# Designing a nanobody against an XRE-family regulator

The surface covered by this nanobody is a patch of helices and adjoining loops on an XRE-family transcriptional regulator from Thiolapillus brandeum. It mixes hydrophobic side chains, exposed backbone and charged groups.

Target sequence: MHMKQENQQLNIPNKVKQLRKSRGITQVDMAGLLGVTQSKISRLERGVIPITVDELAAIADVLDVPVYTLFQFDQAA

Starting nanobody: QVQLVETGGGLVQPGGSLKLSCAASGSISSLTALGWYRQAPGKQRELVATMAKNGKTISEDSVKGRFTISRDNAKNTVYLQMNSLKPEDTAVYYCNALLVRGLLVKYWGQGTQVTVSS

Backbone model:
């Protein structure tokens, strides 16, 4: 809703899911890496609950990617 | 490469306590989540407790309030304090570490036997 001139298909929850899967990380593993329940990981990735900025930073750290990677749409290519 | 060595297992009476230690060769202070799993004879390996890099912990309901996971980064060691032990806690306890370096890498110790018997 508050996407000014940016791509209107920003989907951070799906980007998190795709990055997690590409690293071979199950939701259970991700839960352990972040210190949360597996259920919370599932809800975050489905967009049922919001992801705070601090949580995004922790997620990026765990996934070993720069934080800005989580804001990329459809990739540049 | 991380190697994990568990110690502290043994025979204990019901209601007793044990403290398991897991010494890591190599740094565990970076992107590692640390945990304890257990496997009783004829059963599947199950989670006991985990600790994230930021210190947050999760434990299974069956051990909640009785088992406490902690870590000492200076000693590269993770601990499992087990109180109010029950015969149902009898199992081989495994230390586990998770690291993400492009891909997820999991490290397991060889296990330490805990036997709770009167």
């Amino acid at each position: 809703m508050h996407m000014k001139q940016e791509n209107q298909q920003l989907n951070i929850p799906n980007k998190v899911k795709q990055l997690r899967k590409s690293r071979g990380i199950t939701q259970v593993d991700m839960a352990g890496l972040l210190g949360v329940t597996q259920s919370k990981i599932s809800r975050l990735e489905r967009g049922v609950i919001p992801i705070t900025v601090d949580e995004l930073a922790a997620i990026a750290d765990v996934l070993d990617v720069p934080v800005y990677t989580l804001f990329q749409f459809d990739q540049a290519a | 490469q991380v190697q994990l060595v568990e110690t502290g297992g043994g025979l204990v009476q019901p209601g007793g306590s044990l403290k398991l230690s897991c010494a890591a060769s190599g740094s565990i202070s970076s992107l590692t989540a640390l945990g304890w799993y257990r496997q009783a004879p004829g059963k599947q390996r199950e989670l006991v407790a985990t600790m994230a890099k930021n210190g947050k912990t999760i434990s299974e309901d069956s051990v909640k309030g009785r088992f406490t996971i902690s870590r000492d980064n200076a000693k590269n060691t993770v601990y499992l304090q087990m109180n109010s032990l029950k015969p149902e806690d009898t199992a081989v306890y495994y230390c586990n570490a998770l690291l993400v370096r492009g891909l997820l890498v999991k490290y397991w110790g060889q296990g330490t036997q805990v036997t709770v018997s009167s």

All structures and binding changes here are computed predictions, not experimental observations. Numbering runs sequentially along each chain rather than following an antibody scheme. Mutations are always in the nanobody, and each mutant is compared with the current lead, initially the starting design.

## N54S + V100P + G102S

In CDR3, V100 rests against target R23 and I25, while G102 grazes R23 and D64. N54, in CDR2, brushes target L34. The combination is predicted to be severely damaging, with no reliable binding pose. Proline may distort CDR3, but three simultaneous mutations leave the cause open.

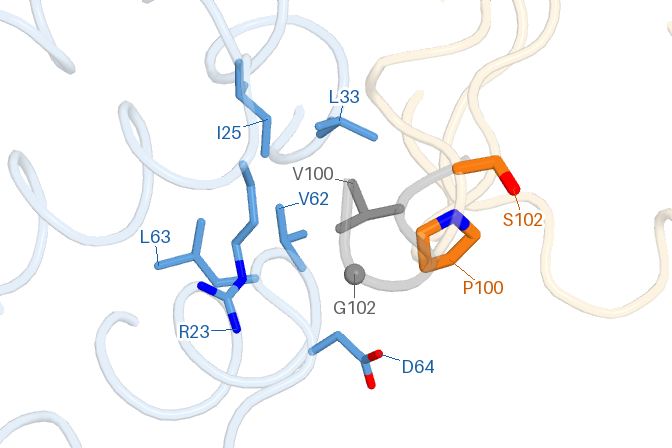
V100P and G102S overlaid on the lead's pose near target R23, I25 and D64, with old side chains gray, new ones orange and target residues blue. Only one of the repeated predictions is pictured each time, with dashes for its possible hydrogen bonds; some don't hold up in repeat predictions, and the text doesn't count them.

## L31V + G102Y + L104G

L104 in CDR3 lies against target I25 and D29 and makes a backbone hydrogen bond with R23. G102 and CDR1's L31 touch the target only lightly. This mutant is predicted to be damaging and cannot be placed confidently. Glycine removes leucine's packing surface and may loosen the loop.

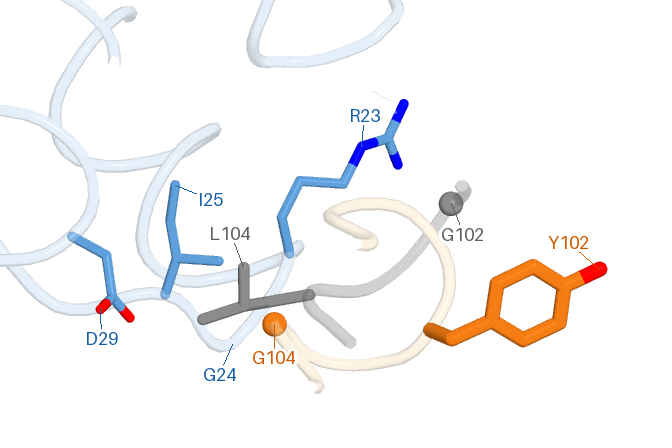
L104G and G102Y beside target R23, I25 and D29.

## T50K + K53T + K56G

All three sit in CDR2: T50 skims target G32, K53 forms a salt bridge with D61, and K56 leans on G35. The predicted effect is severely damaging, and the pose becomes uncertain. Losing both lysines' contacts could contribute, as could crowding a long, charged side chain into position 50.

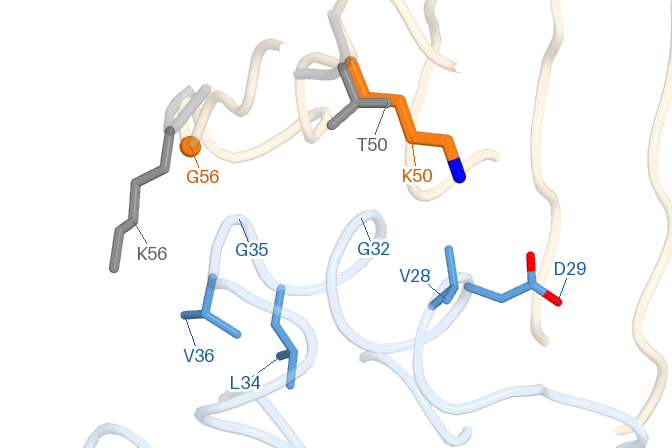
T50K and K56G overlaid on the lead's pose near target G32, L34 and G35.

## L31T + R101Y + G102N

L31 grazes target L33, D61 and D64, while R101 and G102 in CDR3 also brush D64. Changing them together is predicted to be damaging, leaving no trustworthy pose. Such light contacts explain little, although removing a positive charge near acidic D64 may matter.

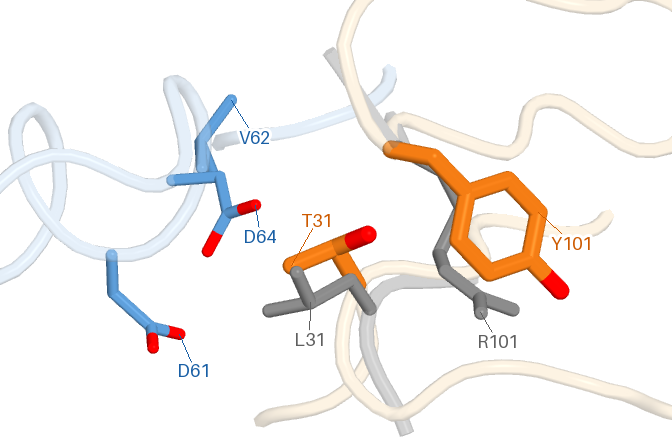
L31T and R101Y near target D61, V62 and D64.

## V100L

This mutation lengthens the side chain resting on target R23 and I25. It is predicted to be damaging, with no dependable pose. Both residues are hydrophobic, so the likely problem is leucine's shape in these particular surroundings.

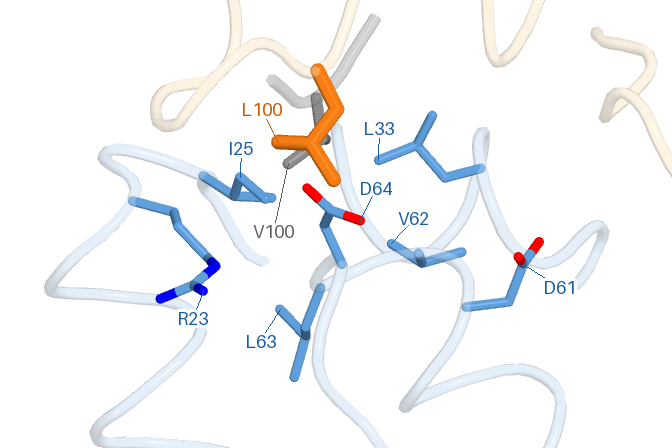
V100L among target R23, I25, L33 and V62.

## A52N + V100L

The same leucine now accompanies a mutation of CDR2's A52, which contacts target L34. The pair is predicted to be damaging, again without a settled pose. Since V100L alone does likewise, we learn little about asparagine.

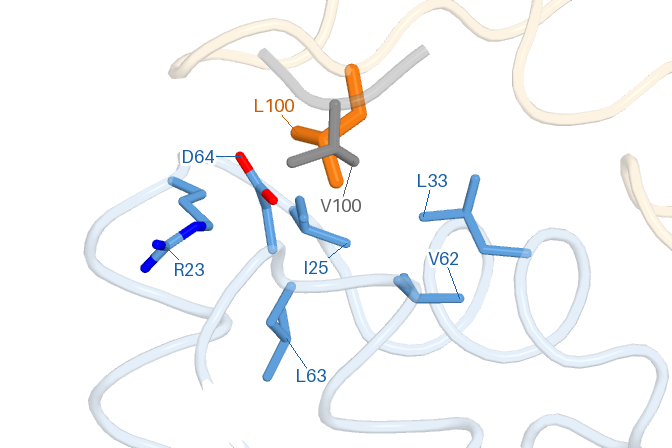
V100L in the double mutant, near target R23, I25 and L33.

## I58L + L98I + L104N

I58 in CDR2 covers target G35, V36 and T37. In CDR3, L98 meets D29 and L33, and L104 lies along R23, I25 and D29. The prediction is that this set is damaging, and no clear pose emerges. Polar asparagine may replace leucine poorly, though the two isomer swaps could also disturb the fit.

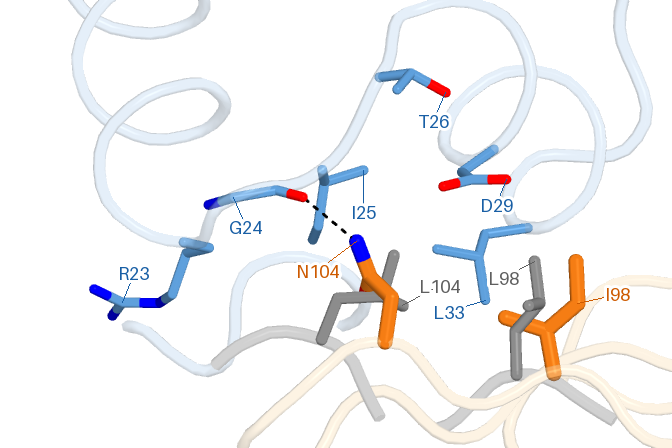
L104N and L98I near target R23, I25, D29 and L33.

## M51H

M51 in CDR2 only just reaches target G32. Histidine is predicted to be tolerated, with essentially no change, so the lead stays. H51 makes no lasting target contact, and nanobody A52 loses its packing on L34. Position 51 probably contributes little directly.

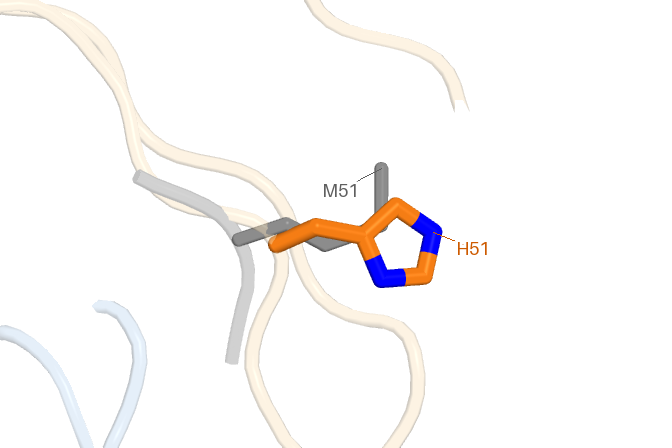
M51H, with no target residue close enough to draw.

## K56T + K106N

K56 leans on target G35, and CDR3's K106 forms a salt bridge with D29. Replacing both is predicted to be severely damaging, with no credible pose. Asparagine cannot supply the charge, and threonine has less reach; either loss could be responsible.

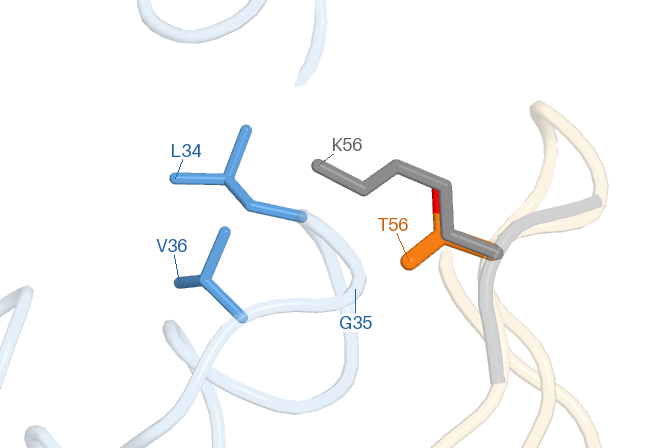
K56T overlaid on the lead's pose beside target L34, G35 and V36.

## L31Y + L103N + K106R

L31 lies at the edge of the interface, CDR3's L103 rests on target R23, and K106 pairs with D29. This trio is predicted to be damaging and gives no reliable pose. Arginine keeps the positive charge, so its different geometry or the other two mutations may be at fault.

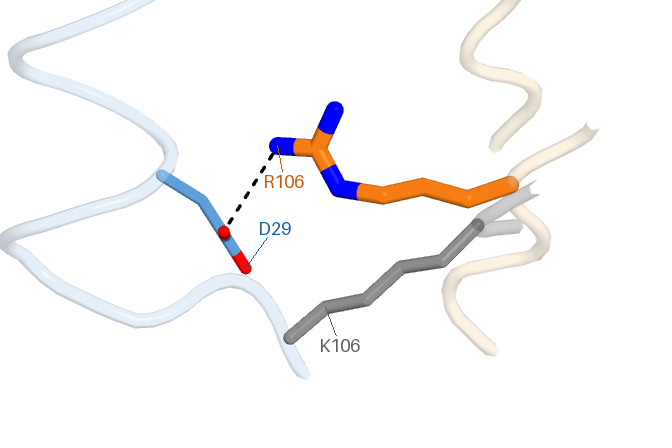
K106R beside target D29.

## T32D

T32 in CDR1 has no persistent contact with the target. Aspartate is predicted to be advantageous, and this mutant becomes the current lead. D32 only grazes target L33, but nanobody V100 now packs against that leucine. The benefit may therefore be indirect, through the way the loops settle.

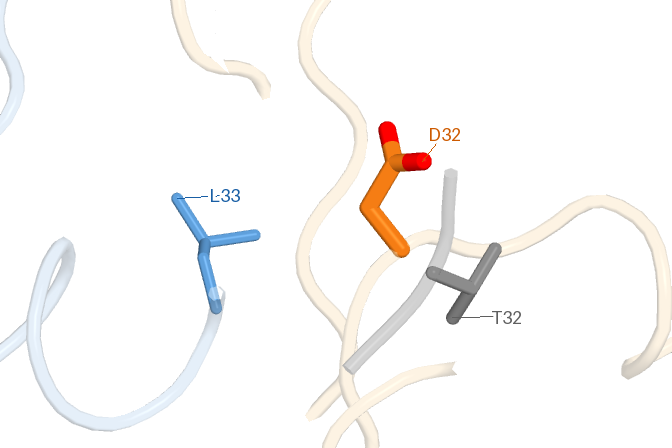
T32D near target L33.

## G102Q + L104N

In the current lead, G102 brushes target R23, while L104 bonds to its backbone and covers G24, I25 and D29. The pair is predicted to be severely damaging, and no convincing pose remains. Every mutant altering either position has fared poorly, suggesting that CDR3 needs glycine's flexibility, leucine's bulk, or both.

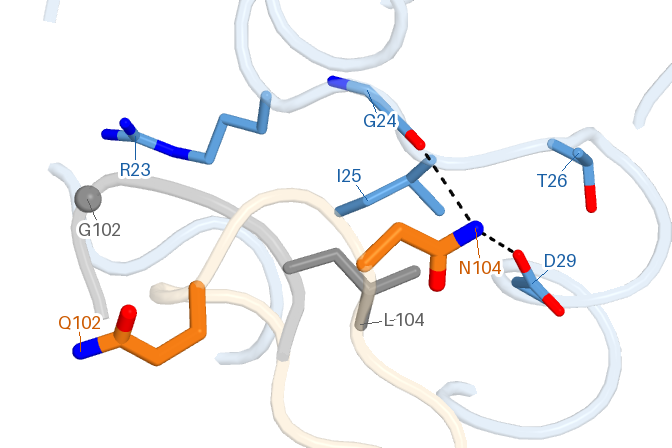
L104N and G102Q near target R23, G24, I25 and D29.

## A52N + V105I

A52 now lightly touches target G32 through G35, while V105 in CDR3 makes no steady contact. Together these mutations are predicted to be advantageous, and both enter the lead. N52 packs on target L33 and hydrogen-bonds to its backbone; I105 stays off the target. An amide suits exposed backbone, making N52 the likelier contributor, though it is not tested alone.

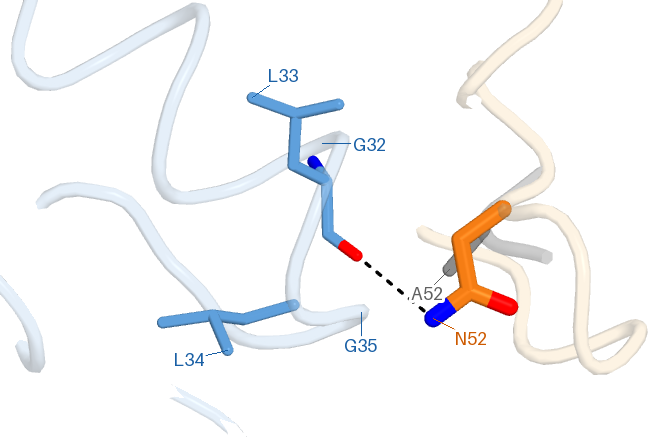
A52N beside target G32, L33, L34 and G35.

## V100L in the updated lead

V100 now sits against target L33. In this setting, leucine is predicted to be damaging, and the lead is retained. L100 reaches target V62, while nanobody Y37 and T50 gain packing on V28 and G32. However, nanobody L47, I58 and L103 lose their hold on V28, A31 and R23, respectively. The longer side chain seems to shift the whole interface, at a net cost.

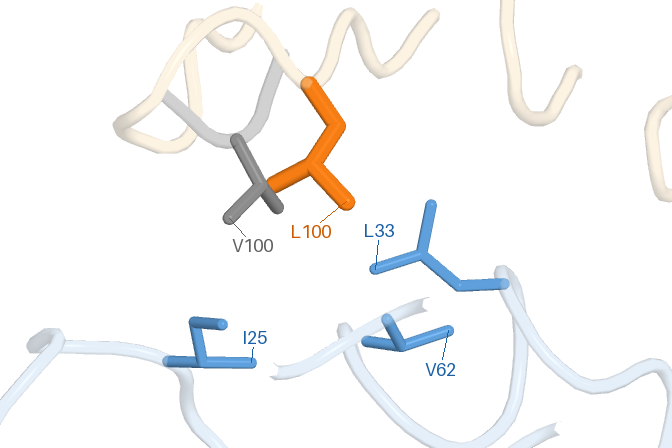
V100L among target I25, L33 and V62.

## I58A + L99Q + V100L

I58 spans target A31, G35 and V36, V100 contacts L33, and CDR3's L99 has no stable contact. This combination is predicted to be advantageous and becomes the current lead.

A58 keeps only target V36, L100 reaches V62, and Q99 makes no lasting contact. Nanobody Y37 gains V28, and A33 and T50 gain G32. The hydrogen bonds from N52 and L104 disappear, as does L103's packing on R23. Because V100L alone is damaging in the same background, I58A, L99Q or both must make the difference. Perhaps the smaller alanine accommodates the shifted interface.

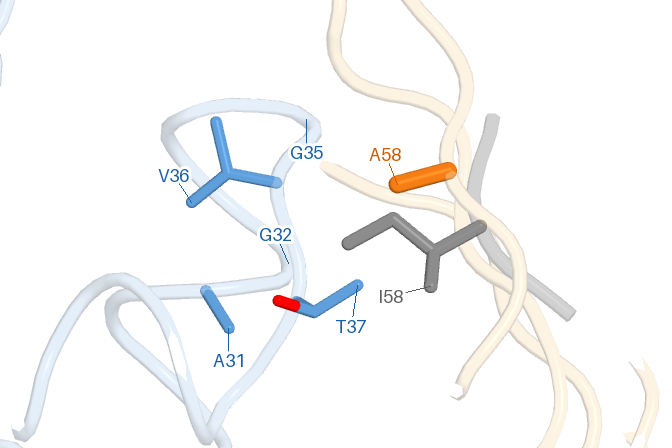
I58A near target A31, G35 and V36.

## T50P + M51H + L103R

T50 lies against target G32 and G35, M51 skims G32, and L103 no longer has a steady contact. The predicted result is advantageous, and all three mutations are kept.

P50 extends its packing to target V36, while H51 and R103 make no lasting contact. Nanobody N52 trades packing on L33 for a hydrogen bond to its backbone, L98 gains G32, and A33 loses G32 and L33. Proline's compact ring plausibly suits this glycine-rich surface, but its contribution is not isolated.

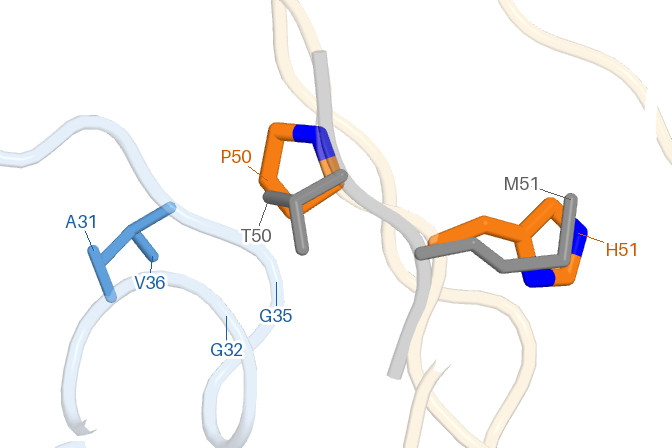
T50P and M51H near target A31, G32, G35 and V36.

## The resulting design

The best design carries T32D + T50P + M51H + A52N + I58A + L99Q + V100L + L103R + V105I. It has a confidently modelled interface and is predicted to bind far better than the start.

Final nanobody: QVQLVETGGGLVQPGGSLKLSCAASGSISSLDALGWYRQAPGKQRELVAPHNKNGKTASEDSVKGRFTISRDNAKNTVYLQMNSLKPEDTAVYYCNALQLRGRLIKYWGQGTQVTVSS

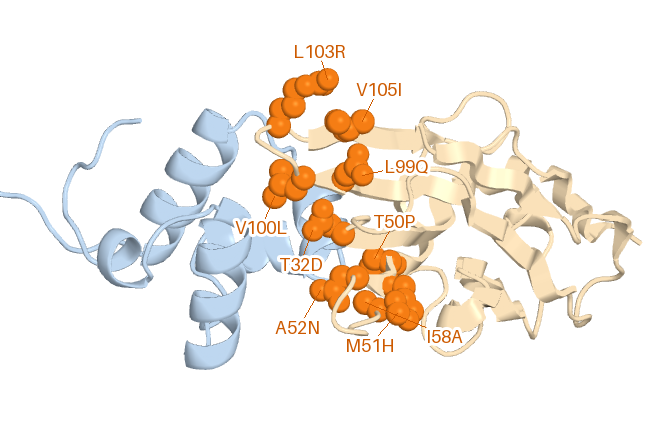
The final complex, with the target pale blue, the nanobody pale orange and side chains differing from the start as orange spheres.

## What this target asks of a binder

The predictions favor close coverage of the target from V28 to Q38. Around target G32, G35 and V36, compact P50 and A58 provide packing, joined by K56 on G35. N52 supplies an amide for the backbones of target L33 and L34. The framework helps too: nanobody Y37 rests on V28, and E60 contacts T37 and hydrogen-bonds to the backbone of Q38.

In CDR3, the favored arrangement puts hydrophobic L98 and L104 over target L33 and D29, with positively charged K106 pairing with D29. L100 reaches target V62, but is favored only alongside I58A + L99Q. Aspartate at nanobody position 32 is predicted to help despite hardly touching the target.

The predictions argue against small or polar replacements for nanobody L104, replacing G102, or giving up K56 or K106, although each warning comes from combined mutations. They also caution against judging a mutation apart from its companions, since the same leucine at position 100 appears in both damaging and advantageous mutants.